# Side-chain changes in a minibinder against a glycosyl hydrolase family 18 protein

The target was a glycosyl hydrolase family 18 protein from Firmicutes bacterium CAG:238.

Target sequence: MKHADLVAFLKAARLTADDNTALTGMELYPVWAVGIAVAKDSRYQYNSKLYKVVQAHTTQADWTPDIAPALWAVIDAEHAGTLEDPIPAVAGMEYIKGKYYIEGETIYLMNREGMADGESVVLHYLPSQLVGQYFEAV

Starting binder sequence: MTEQDKKLLRWFAREFGKLIGLDLKEVEAYLKDPEKNYKKFFEKLEKMVNYFKKHGKLPKKPLR

All structures and binding effects described here were predicted computationally, and none was measured.

## Binder helix 3 and the target's N-terminal region

Round 1 made the change F42Y in binder helix 3, where Phe42 lay against target Met1 and Leu6. The change was predicted to be neutral, and the starting design remained the incumbent. Tyr42 kept the contact with Met1 but not with Leu6, and binder Val49 also parted from target Met1. The site appeared to accept an added hydroxyl without profiting from it.

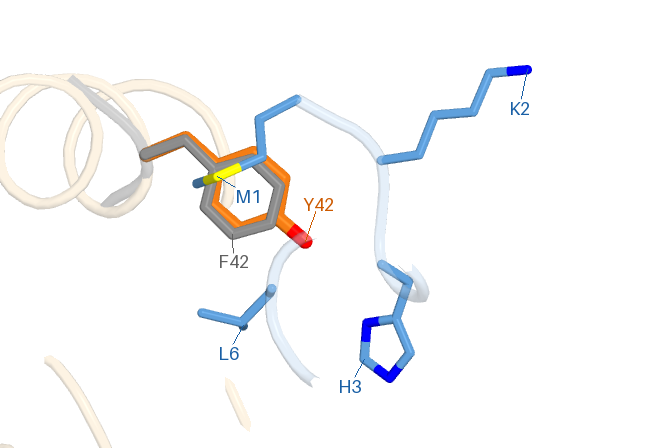
F42Y beside target Met1, Lys2, His3 and Leu6, with the old side chain in gray, the new one in orange and target residues in blue. Here and below, any dashes link polar atoms that lie close in one sampled model; only those that persist from model to model count as bonds in the text.

Round 2 tested V49I, further along the same helix, where the valine touched target Met1 and Phe9. Predicted affinity was essentially unchanged, so valine stayed. Isoleucine met the same partners, suggesting that its extra carbon found no new surface to bury.

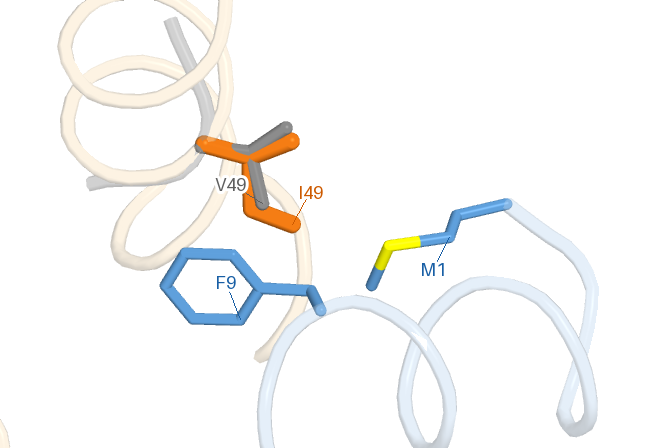
V49I with target Met1 and Phe9.

In round 3, F52M replaced a helix 3 ring that rested on target Phe9, Ala12, Ala13 and Thr16. Predicted affinity rose sharply, and the variant became the incumbent. Met52 held all of these partners except Thr16. Elsewhere, binder Phe12 reached target Ala13, and binder Met1 reached target Leu6. Alanines leave a helix face fairly flat, and a flexible methionine may have fitted this one better than a rigid ring, letting neighboring side chains settle closer.

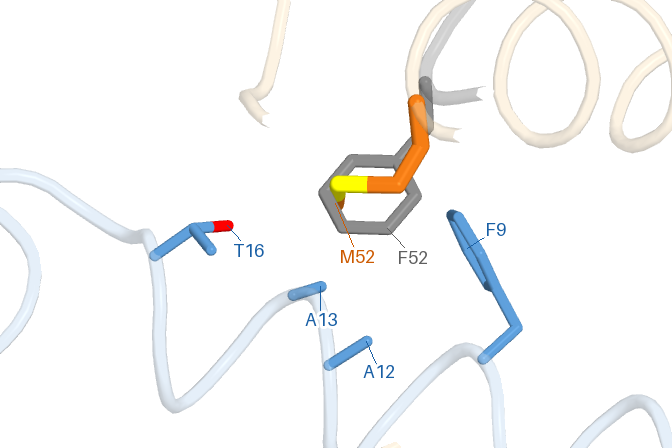
F52M with target Phe9, Ala12, Ala13 and Thr16.

## Binder helix 1 and the middle of helix 3

Round 4 introduced W11F in helix 1. The binder's Trp11 spanned target Arg14, Ala17, Thr21, Gly25 and Leu28 and formed a hydrogen bond with Thr24. The change was computed to be highly unfavorable and was discarded. No reliable binding pose emerged. Phenylalanine is smaller and lacks the indole NH, so it could probably neither cover this broad patch nor supply the hydrogen bond.

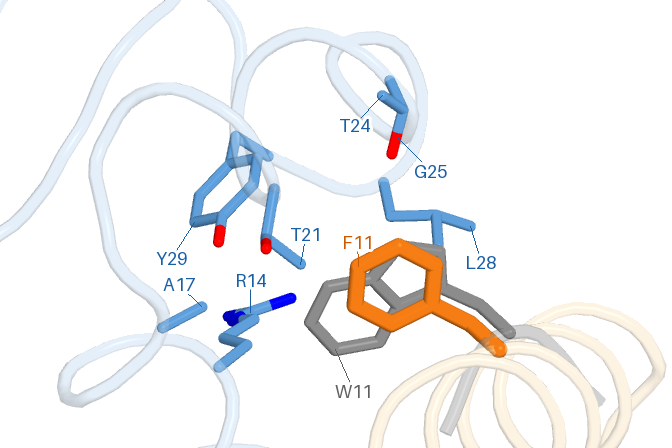
W11F among target Arg14, Ala17, Thr21, Thr24, Gly25, Leu28 and Tyr29.

Round 5 combined F42Y with E43K in helix 3. Phe42 touched target Met1 and Leu6, whereas Glu43 had no lasting contact with the target. The pair was predicted to be deleterious, and the incumbent stood. Tyr42 now lay against target Lys2 and Leu6 and hydrogen-bonded to His3, while Lys43 found no stable partner. Binder Leu58 gained target Phe9, and binder Leu8 lost target Lys11. Added positive charge near the target's N-terminus may have been unwelcome, but F42Y had been tested alone only in an earlier background, so neither change could be singled out.

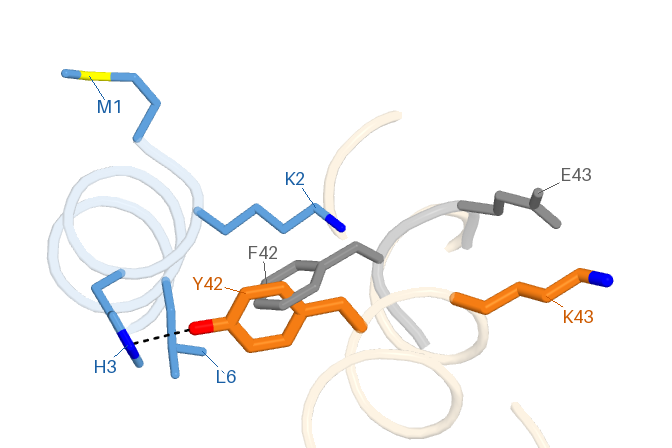
F42Y and E43K near target Met1, Lys2, His3 and Leu6.

Round 6 paired E15R in helix 1 with E46D in helix 3. Glu15 contacted target Thr21 and Thr24, with a hydrogen bond to the latter, and Glu46 had no persistent partner. Together the changes were predicted to be beneficial, and both were carried forward. Arg15 still lay along the threonines, though without the hydrogen bond. Asp46 touched target Met1 and hydrogen-bonded to its backbone. Nearby, binder Leu45 reached that methionine and binder Phe42 gained target Lys2 and His3, while Trp11 lost target Ala17. The shorter acid may have helped secure the target's N-terminus, although the round could not divide credit between the changes.

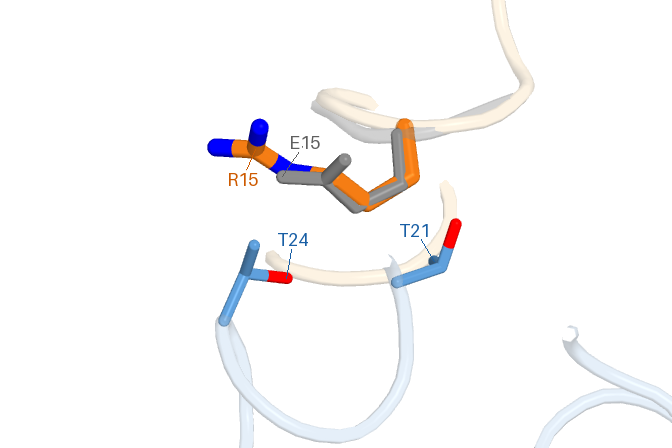
E15R with target Thr21 and Thr24.

Round 7 tested W11N, at the tryptophan that now covered target Arg14, Thr21, Gly25 and Leu28 and still hydrogen-bonded to Thr24. Predicted affinity fell steeply, and Trp11 was retained. The variant could not be placed on the target with confidence. Asparagine can donate a hydrogen bond, but it presumably lacked the indole's reach and nonpolar area.

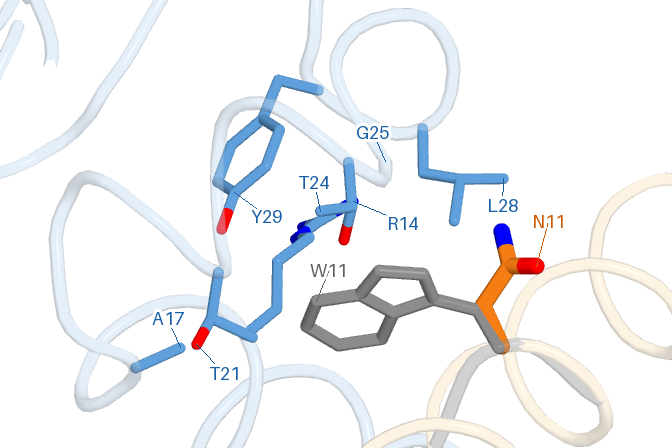
W11N, laid onto the earlier design's pose, with target Arg14, Ala17, Thr21, Thr24, Gly25, Leu28 and Tyr29.

In round 8, R15H altered the helix 1 residue lying along target Thr21 and Thr24. This was predicted to be strongly deleterious, so arginine stayed. His15 kept both contacts and even hydrogen-bonded to Thr24. Elsewhere, however, binder Phe42 lost target Lys2 and His3, and binder Leu58 lost Thr16, while binder Met1 gained target His3 and Met52 gained Ala13. The local contacts did not explain the result. A short, rigid ring may have shifted the binder in a way that the flexible glutamate and arginine did not.

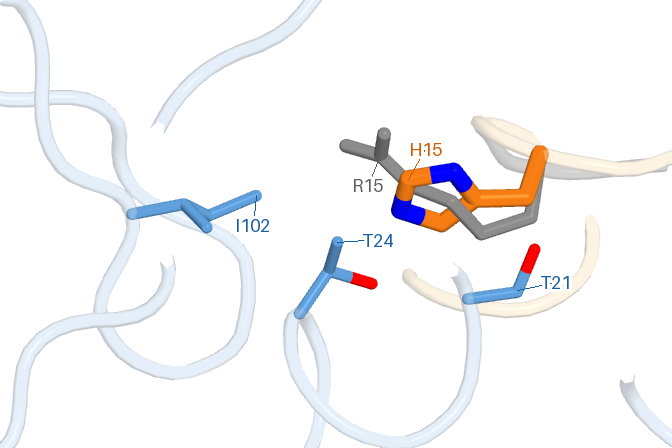
R15H with target Thr21, Thr24 and Ile102, the old binder laid onto the new pose.

Round 9 made the change W11H, exchanging the indole that lay across target Arg14, Thr21, Gly25 and Leu28 and bonded to Thr24. The computed effect was very unfavorable, and the incumbent was kept. Again the pose was uncertain. Histidine offers both an aromatic ring and an NH group, so, taken with phenylalanine and asparagine, it suggested that the site needed the full size of tryptophan.

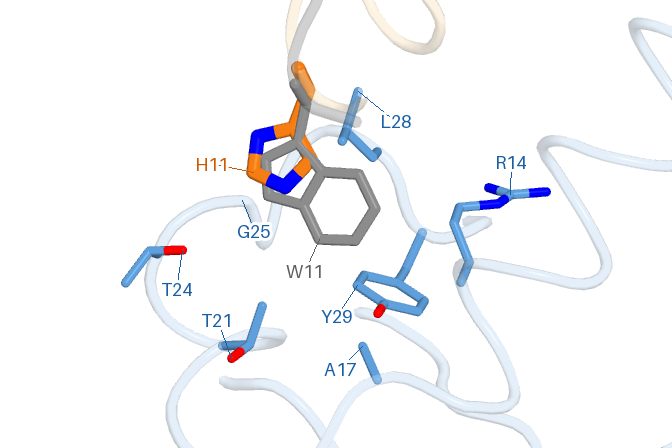
W11H among target Arg14, Ala17, Thr21, Thr24, Gly25, Leu28 and Tyr29.

Round 10 tested Q4N near the start of helix 1, where the glutamine only grazed target Glu27 and Leu28. The change was computed to be neutral and was not adopted. Asn4 brushed Leu28 alone, and binder Leu45 lost target Met1. Shortening a peripheral amide apparently mattered little.

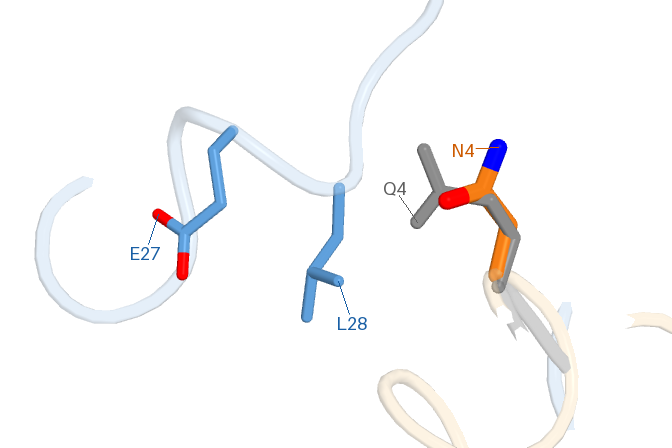
Q4N with target Glu27 and Leu28.

## Around the target's Phe9 and Leu10

In round 11, V49A shortened the helix 3 side chain that touched target Met1 and Phe9. Predicted affinity rose, making this variant the incumbent. Ala49 contacted only Phe9, which binder Leu45 now reached as well. Binder Glu35 gained target His3, Met52 exchanged Phe9 for Ala13, and Phe42 lost Leu6. Valine and isoleucine, both branched at the beta carbon, had performed alike. Alanine may have let the helix sit differently against Phe9, and its higher helix propensity could also have helped.

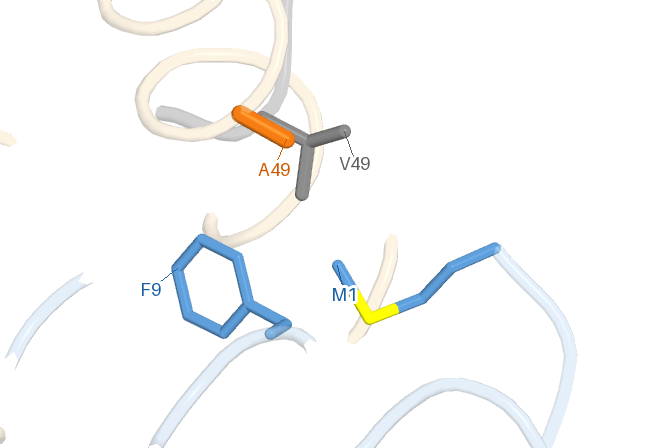
V49A with target Met1 and Phe9.

Round 12 combined L9Y in helix 1 with L58F in the binder's C-terminal loop. Leu9 touched target Leu10, and Leu58 rested against target Thr16 and Ala17. Predicted affinity dropped a long way, and both leucines were kept. The model gave no dependable pose. Either aromatic ring could have crowded a space suited to leucine, and the pairing left their effects unresolved.

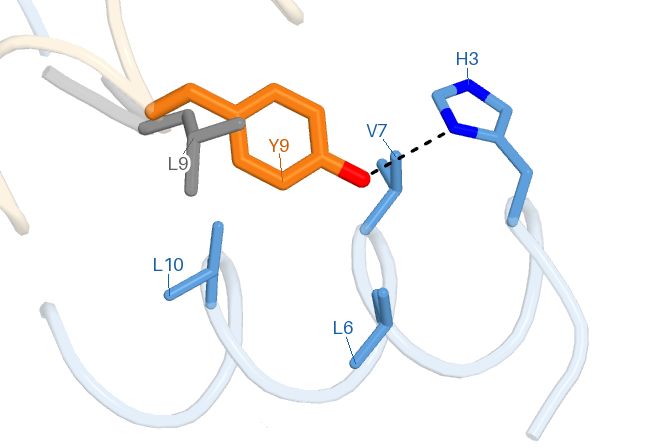
L9Y with target His3, Leu6, Val7 and Leu10.

Round 13 changed only the binder leucine facing target Leu10, through L9I. The substitution was predicted to be severely deleterious and was rejected. It too left the binding arrangement uncertain. Since the two residues are isomers of similar hydrophobicity, shape was the likely cause: isoleucine branches closer to the backbone, which may have disturbed the fit against the target or within the binder's own core.

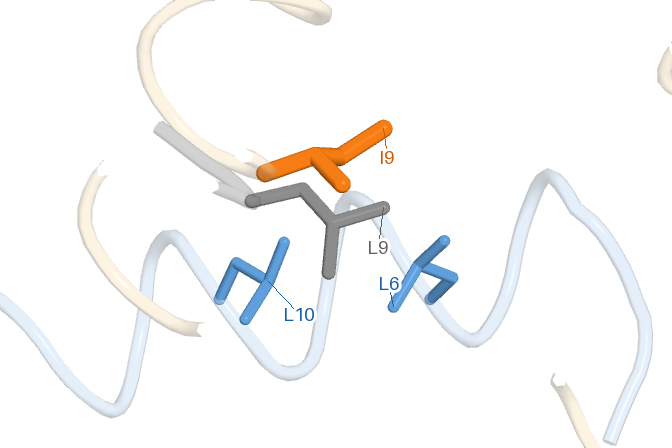
L9I with target Leu6 and Leu10.

## Along the target's first helix and near Leu28

Round 14 tested L58T, at the loop residue touching target Thr16 and Ala17. Predicted affinity held roughly level, and the incumbent was unchanged. Thr58 kept Ala17 and traded Thr16 for Ala13. This edge of the interface seemed able to accommodate a smaller, more polar residue.

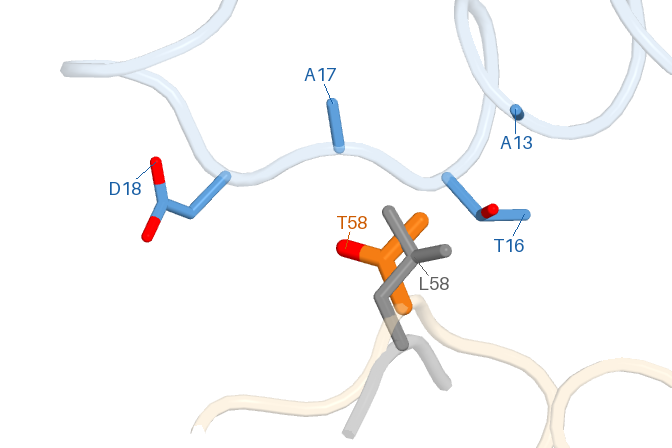
L58T with target Ala13, Thr16, Ala17 and Asp18.

Round 15 introduced K7L in helix 1, where the lysine made only glancing contact with target Leu28. The change was predicted to be neutral, and lysine stayed. Leu7 made equally marginal contact, so its hydrophobic surface probably remained too exposed to contribute.

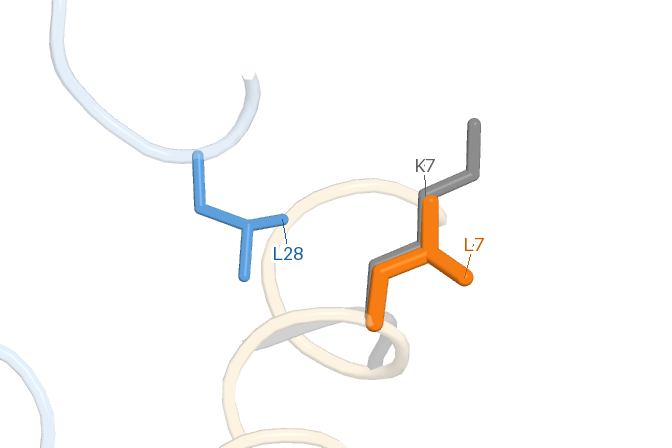
K7L with target Leu28.

Round 16 joined L9E in helix 1 to E35I in helix 3. Leu9 lay against target Leu10, while Glu35 touched target His3 and hydrogen-bonded to it. The combination was computed to be strongly unfavorable, and neither change was kept. No trustworthy pose was obtained. Placing a charge at a nonpolar contact was a plausible cause, given the sensitivity of position 9, but isoleucine also removed a hydrogen-bonding group and may have shared the cost.

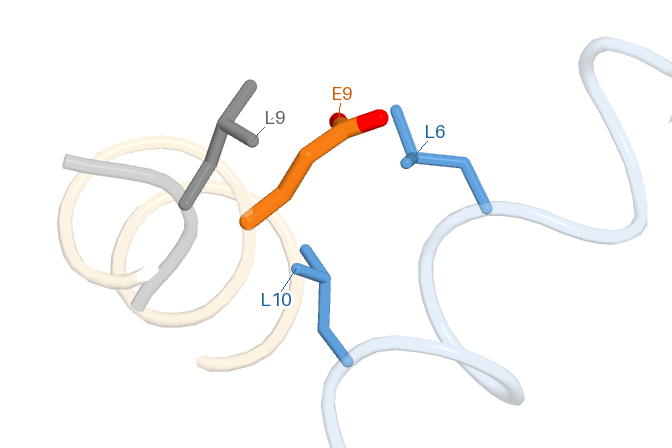
L9E, laid onto the earlier design's pose, with target Leu6 and Leu10.

In round 17, M52F restored the starting residue in helix 3, replacing a methionine that touched target Ala12 and Ala13. Predicted affinity fell markedly, and Met52 was retained. The ring contacted both alanines as well as Phe9 and Thr16, while binder Phe42 gained target Leu6 and Leu58 gained Ala13. However, binder Met1 lost target Leu6 and Val7, and binder Leu8 lost Leu28. As in round 3, the ring had more partners yet scored below methionine, perhaps because its bulk displaced helix 1.

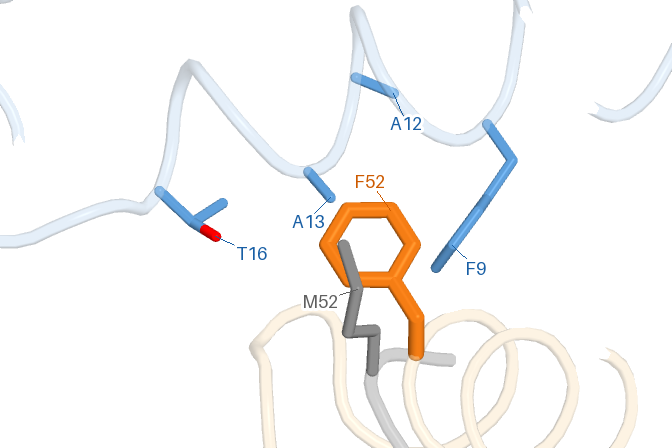
M52F with target Phe9, Ala12, Ala13 and Thr16.

## The interface as a whole

The best design was the incumbent from round 11, carrying E15R, E46D, V49A and F52M. Its interface was modelled with confidence, and its predicted affinity was far above that of the starting design.

Final binder sequence: MTEQDKKLLRWFARRFGKLIGLDLKEVEAYLKDPEKNYKKFFEKLDKMANYMKKHGKLPKKPLR

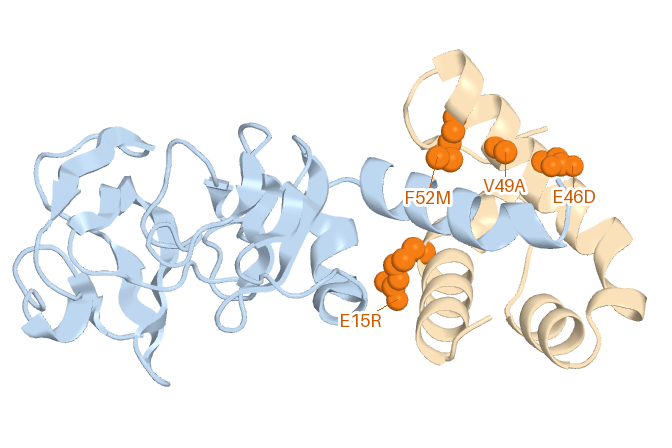
The whole final complex, with the target in pale blue, the binder in pale orange and the side chains that differ from the start as orange spheres.

The predictions favored a binder anchored by Trp11, spread from target Arg14 to Leu28 and hydrogen-bonded to Thr24, and by Leu9 against target Leu10. Smaller residues at position 11 were strongly disfavored, as was even isoleucine at position 9. Binder Leu8, Phe12, Leu45 and Met48 added nonpolar contacts around target Phe9 and Leu10, but were never varied.

On helix 3, the predictions favored fit over bulk: flexible methionine instead of phenylalanine at position 52, facing target Ala12 and Ala13, and alanine instead of a beta-branched residue at position 49, facing Phe9. Arg15 along the target's threonines and Asp46 at its N-terminal backbone were favored as a pair, whereas histidine at position 15 and the combination of Tyr42 with Lys43 were changes to avoid. Positions 4, 7 and 58 each tolerated the single change tested there, but offered no predicted gain.